Ranking minibinder variants against Campylobacter flavin reductase

The target is a flavin reductase from Campylobacter, or possibly one domain of it. Its binding site spans several strands and the adjoining loops and helices, mixing nonpolar patches with polar groups.

Target sequence: MPLQKVDINKAYRLINHGPTLIICASHDDVVDAMIASWVCPLDYDKITAVVDSGSFTRSLFEKSGKFGLCVPFFKDTALVARLGTTSMHSDKNKLAGVEMFYENGVPLLKECAAYMVCEIIKDAKNESEFDLFKAKVVVAYADTRVFEGGHWKFENLDDELKTPHYVAGGQFYADGTAKFEEKAAVIG

The starting design, a 67-residue helical minibinder: GLTPKEKLKKAVKNDSQEEFFEFFKEFQLAIETGKATFKEFFKGLTPKELLFYTKGFHEYNIEVFQN

In silico complex, binder last:
Amino acid sequence: MPLQKVDINKAYRLINHGPTLIICASHDDVVDAMIASWVCPLDYDKITAVVDSGSFTRSLFEKSGKFGLCVPFFKDTALVARLGTTSMHSDKNKLAGVEMFYENGVPLLKECAAYMVCEIIKDAKNESEFDLFKAKVVVAYADTRVFEGGHWKFENLDDELKTPHYVAGGQFYADGTAKFEEKAAVIG
Amino acid sequence: GLTPKEKLKKAVKNDSQEEFFEFFKEFQLAIETGKATFKEFFKGLTPKELLFYTKGFHEYNIEVFQN
């Protein structure tokens, strides 16, 4: 299904429901992907992400100044779990069989529900003291089967095409029961 | 009453998830209705307050999907 650009002033809606996310980065022909849970909107076109100082992926995007943020489908929780439990520090085959593509020099994981290409807004104190990164979203994309017109379309989708929420102990929940209220949609 | 930013700062001071959740419900509605903006809300927050917000955001969304 075609990916389409998301209006940058609505990009925050891609993550505003708090799904488990994939951060992808590359530097000097080394590529990695990791799972991030503490990511939230900072503005319509800006996000925060908390990424542990020991992360291999962090070592890449600190050098490149940019990363990809991917919203996976619930059907892919096995891959999400693998990315979240392996490190490129100890497993060079972490990304075996993982397909990626590049946008604006940033790697992105194929077959995700939505994407953000992010450029880091340098803030050394937040980064060093709290492992907290701010980033500007320069372009965003979404699969129109699941997100269109600035809104997720979960009300008529099987759980497999919803987004995952990792809780703990290997447990993932899909987005819950969705209802569409036309009156609320007019508000925004 | 307290502004959304004052409510967040109170939740940080008390290290209180419950106070964060009460604040966050109001803040989401305020953003949706245009009564607040992200830019004004985050302006002047300390790194510690911002970290607390990111933790609370994550925890709130987990709570929503468990119920």

All structures and outcomes here are a prediction model's expectations, not measurements, and real binding may differ. Every swap is made in the binder, and each variant is built on and compared with the incumbent, the best design so far.

1. What happens when F42V, P47I and N61L are combined? Binder F42 rests on target L42, binder P47 on target N126 and F130, and binder N61 on target H17 and G18. Predicted affinity decreases sharply, and the variant cannot be placed reliably. An aromatic ring, a rigid proline and a polar amide disappear together, so no single swap can be blamed.

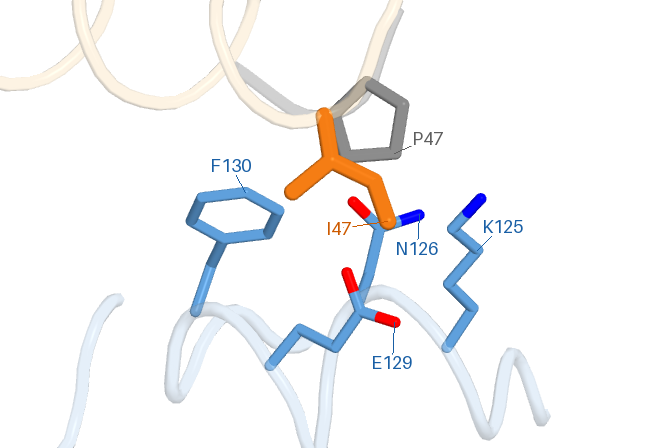
P47I, overlaid on the earlier pose, with the old side chain gray, the new one orange and target K125, N126, E129 and F130 blue. Throughout, dashed lines are the polar contacts of just the one model drawn; the text follows the consensus of the predictions, so the two can differ.

2. How does L50I fare, where the leucine in binder helix 4 meets T48 and L132 on the target's strands? It underperforms badly in silico, with no dependable binding mode. The two side chains are equal in size, so shape probably matters: isoleucine branches closer to the backbone.

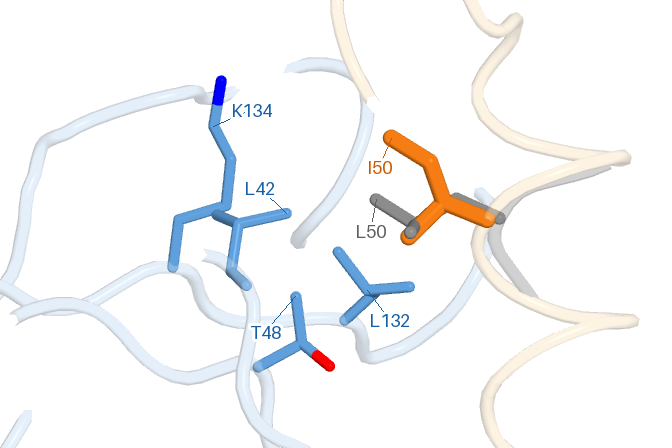
L50I beside target L42, T48, L132 and K134.

3. What follows from pairing F38M with H58D? Binder F38, in helix 3, nestles among target Y12, P41, L42, D43 and Y44, while binder H58 touches target W38 and hydrogen-bonds to the backbone of target S37. The pair is predicted to diminish binding greatly, and its placement is uncertain. Losing either ring, or adding a charge, could be responsible.

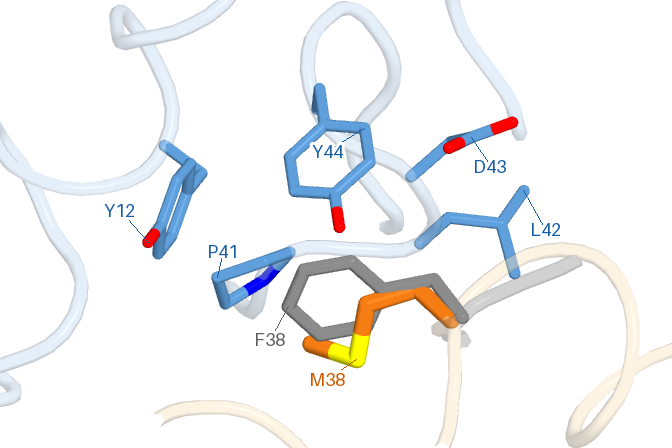
F38M, overlaid on the earlier pose, among target Y12, P41, L42, D43 and Y44.

4. And F38D with L50F? These replace the ring lying against target Y12 and P41 through Y44, and the leucine against target T48 and L132. Predicted affinity decreases steeply, and no trustworthy pose emerges. Burying aspartate near target D43 would plausibly be costly, though this variant does not separate the swaps.

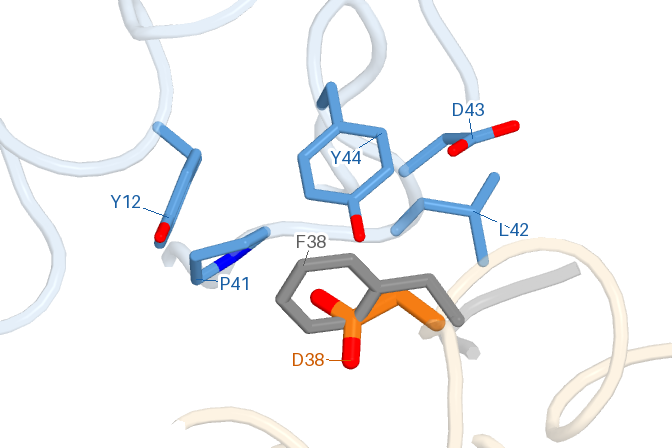
F38D, overlaid on the earlier pose, near target Y12, D43 and Y44.

5. What does F57V do in helix 4, where the phenylalanine covers target N16, G18, C40 and P41? The variant underperforms by a wide margin in silico. Its contacts cannot be assigned, but valine may be too short to reach both the target's N16 loop and its C40 strand.

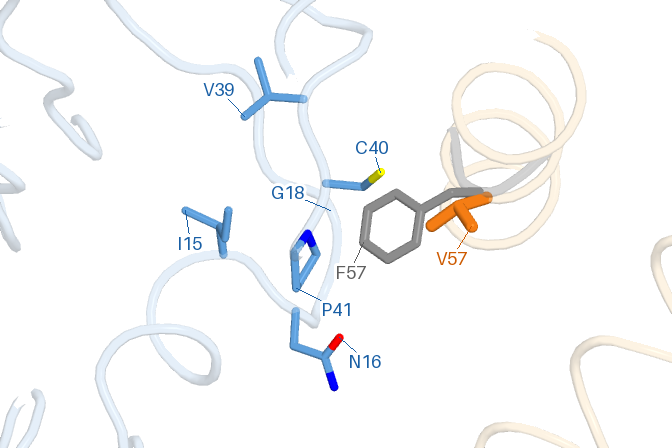
F57V, overlaid on the earlier pose, facing target N16, G18, C40 and P41.

6. How do P47T, F57Y and F65V work together? The proline meets target N126 and F130, binder F57 the patch around target N16 and C40, and binder F65 target H165, D175 and G176. Predicted affinity decreases greatly. With the pose in doubt and changes spread along helix 4, the cause remains open.

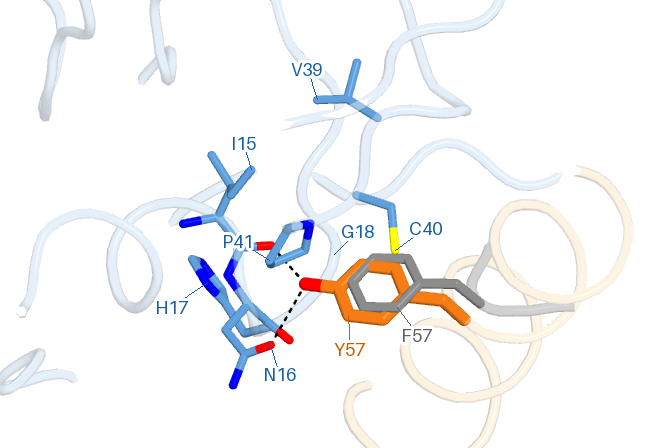
F57Y near target N16, H17, G18, C40 and P41.

7. What comes of E32L, in helix 2, where the glutamate only grazes target I187? The swap is predicted to diminish binding. The leucine merely brushes target A184 and G188, and binder L51 loses contact with target W38. The new nonpolar side chain seems to find too little surface to make up for removing a polar one.

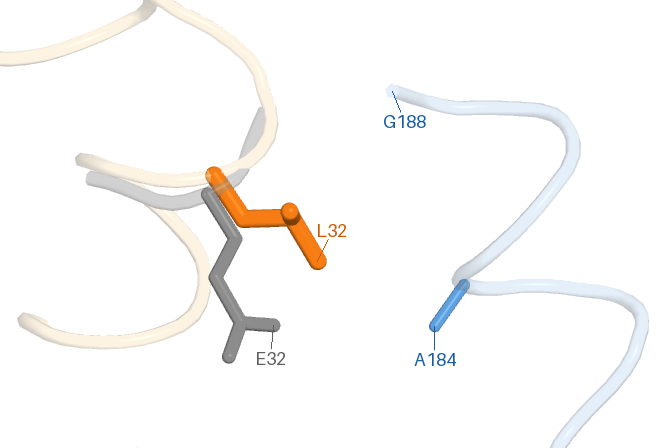
E32L with target A184 and G188.

8. Where does a variant with K39Y, P47L and T54M rank? Binder K39 skims target D43, binder P47 lies on target N126 and F130, and binder T54 sits against target C40 and V50. It underperforms heavily in silico and has no reliable placement. Methionine might crowd the target's strands, but either other swap could also be at fault.

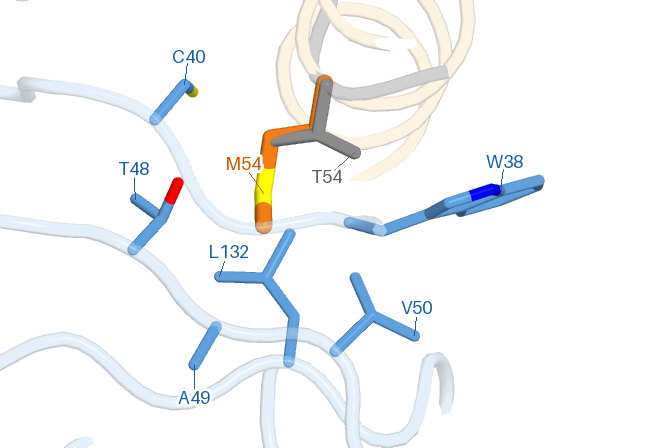
T54M, overlaid on the earlier pose, near target W38, C40, T48 and V50.

9. What does L50F do alone, replacing the leucine that touches target T48 and L132? Predicted affinity decreases, and the pose is uncertain. The ring may be too bulky here. The loss is milder than in variant 4, suggesting that F38D does additional harm there.

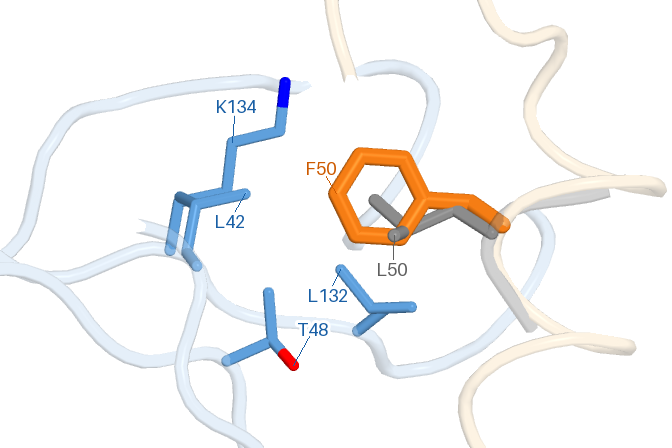
L50F next to target L42, T48, L132 and K134.

10. How does F57H perform, changing the ring that lies over target N16, G18, C40 and P41? On this incumbent it is predicted to diminish binding severely. No credible pose is available to explain why, though a polar ring can be costly if its surroundings keep it from forming hydrogen bonds. The starting design remains the incumbent.

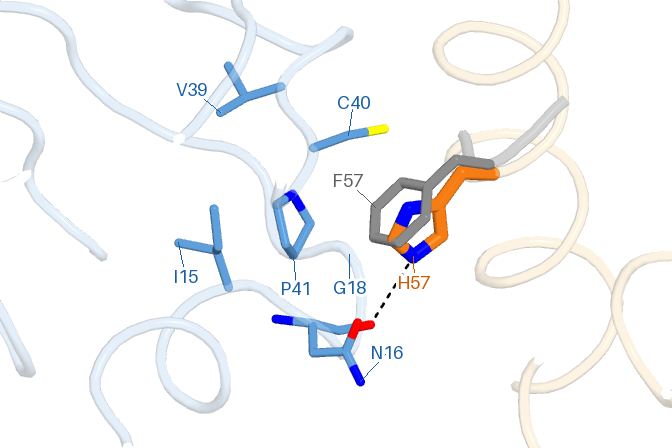
F57H beside target I15, N16, G18, V39, C40 and P41.

11. What about F65I, near the binder's C-terminus, where the phenylalanine contacts target H165, D175 and G176? Predicted affinity increases greatly, and this variant becomes the incumbent. Isoleucine keeps target H165 and D175 and trades G176 for Y173. Binder L50 also gains target L42, and binder Q66 gains target V167. The smaller side chain probably lets the helix settle more snugly.

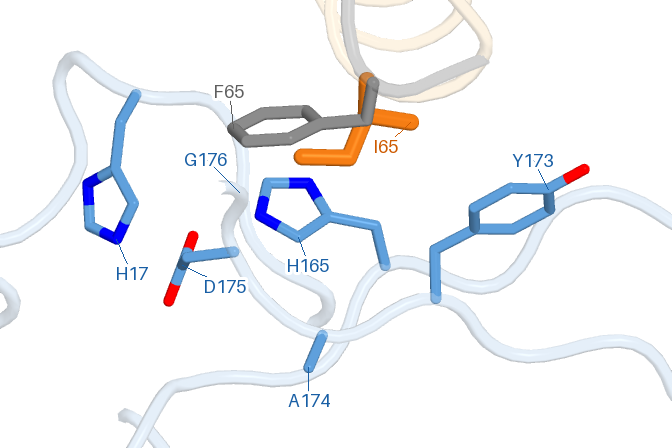
F65I among target H165, Y173, D175 and G176.

12. What results from A30G, L51Y and Y53H together? Binder A30 has no consistent target partner, binder L51 touches target W38, F130 and L132, and binder Y53 leans on target C40. The variant outperforms the incumbent in silico, and all three swaps carry forward. Binder Y51 lies against target W38, V50 and F130, binder H53 just brushes target C40, and binder G30 still lacks a steady contact. Binder P47 gains target K125, while binder L50 loses target L42. Tyrosine may suit its aromatic neighbors, but its contribution is not isolated.

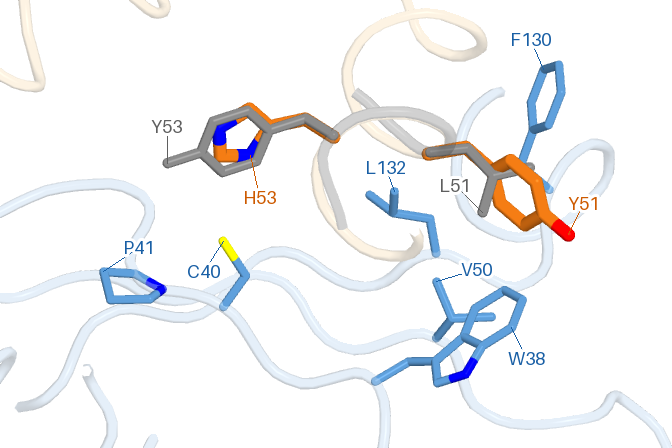
L51Y and Y53H with target W38, C40, V50, F130 and L132.

13. What is the effect of I65Y, given the isoleucine's contacts with target H165, Y173 and D175? Predicted affinity decreases sharply, so isoleucine stays. Tyrosine hydrogen-bonds to target H165 but loses target Y173, and binder N61 parts from target H17. As with phenylalanine, a large ring appears to fit poorly, even with an added hydrogen bond.

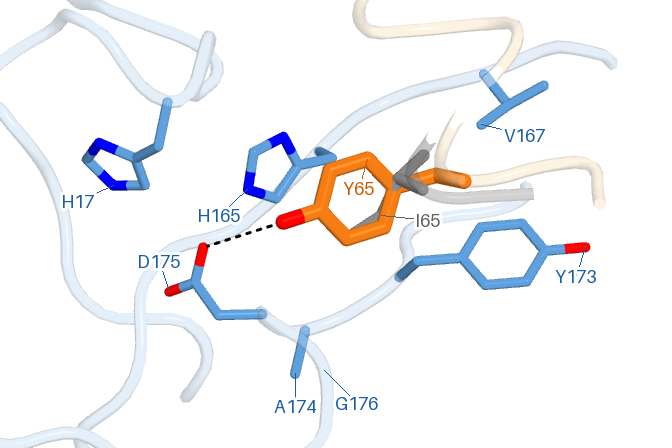
I65Y near target H17, H165, Y173 and D175.

14. How do T54A and F57H fare as a pair? Binder T54 now touches target W38, C40 and V50 and hydrogen-bonds to target T48, while binder F57 covers target N16, G18, V39, C40 and P41. The pair is predicted to boost binding, giving a new incumbent. Histidine hydrogen-bonds to the backbone and side chain of target N16, and alanine makes only glancing contacts. Binder Q28 and E32 gain hydrogen bonds to target N16 and Y12 respectively, although binder H58 lets go of target S37. Alanine may give histidine room to align with its partners, but the incumbent has also changed since variant 10, so T54A cannot take sole credit for the reversal.

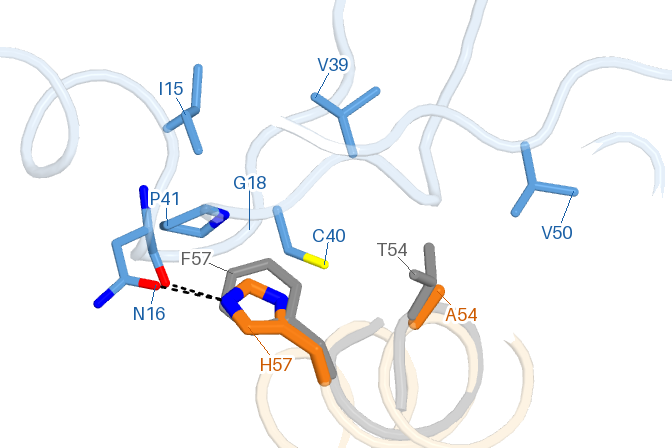
F57H and T54A facing target N16, G18, C40 and V50.

15. What does F38I do to a position surrounded by target Y12, P41, L42, D43 and Y44? The variant underperforms greatly in silico. Isoleucine retains only target D43 and Y44, and binder E32 loses target Y12, though binder K39 settles against target D43. Phenylalanine's broad ring seems necessary to span this patch.

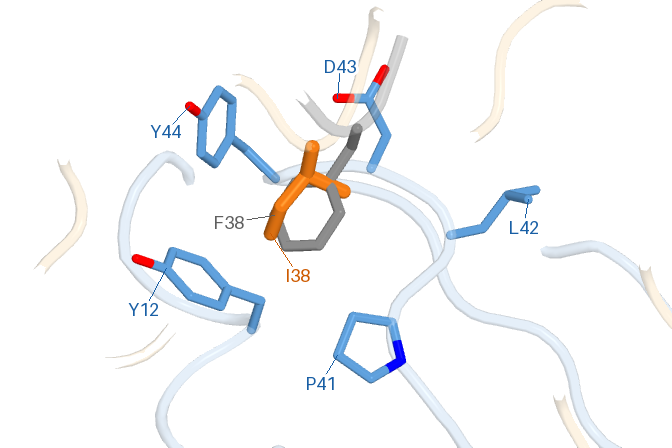
F38I among target Y12, P41, L42, D43 and Y44.

16. How does I62L compare, where the isoleucine in helix 4 rests on target V167? Predicted affinity is essentially unchanged, and the incumbent stays. Leucine lightly touches target H165, Y166 and V167, while binder I65 picks up target A174. These small shifts may offset one another.

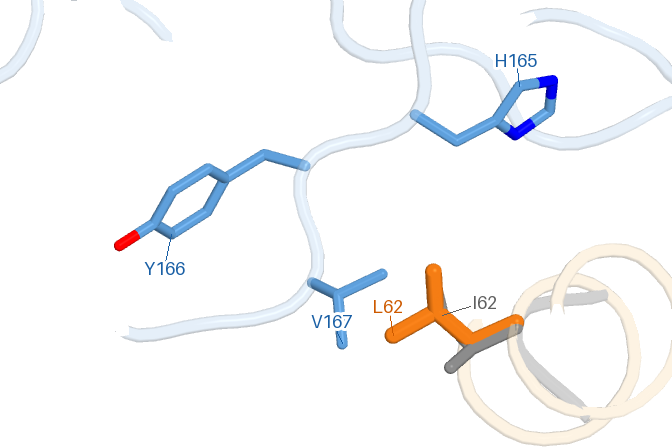
I62L beside target H165, Y166 and V167.

The best design overall is variant 14, which carries A30G, L51Y, Y53H, T54A, F57H and F65I. It far outperforms the start in silico, and its interface is predicted with confidence.

Its sequence: GLTPKEKLKKAVKNDSQEEFFEFFKEFQLGIETGKATFKEFFKGLTPKELYFHAKGHHEYNIEVIQN

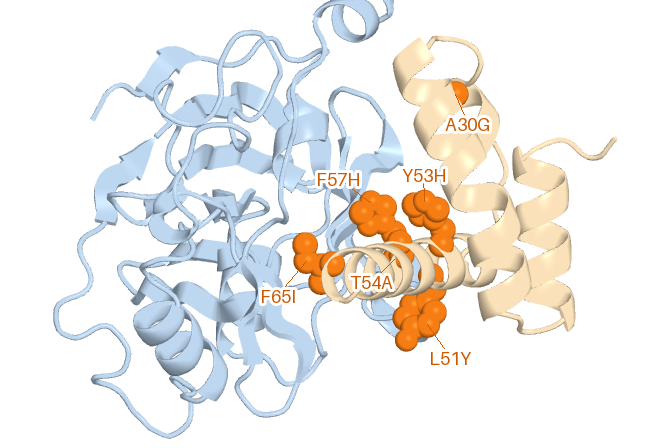
The final complex, with the target pale blue, the binder pale orange and side chains that differ from the start as orange spheres.

The predictions favor a binder that lays helix 4 across the target's strands and anchors helix 3 with phenylalanine at position 38, against target Y12 and P41 through Y44. Along helix 4, the clearest preferences are leucine at 50, against target T48 and L132, and isoleucine at 65, against target H165, Y173 and D175. Binder position 62 accepts either isoleucine or leucine.

Other preferences are supported only in combination: tyrosine at binder position 51, near target W38 and F130, and alanine at 54 with histidine at 57, which bonds to target N16. Polar Q28 and E32 in the binder complete that edge, with the glutamate forming a salt bridge to target R13. In the binder, the predictions argue against isoleucine at 38 or 50, large rings at 50 or 65, leucine at 32, valine at 57, and histidine at 57 without its accompanying swaps.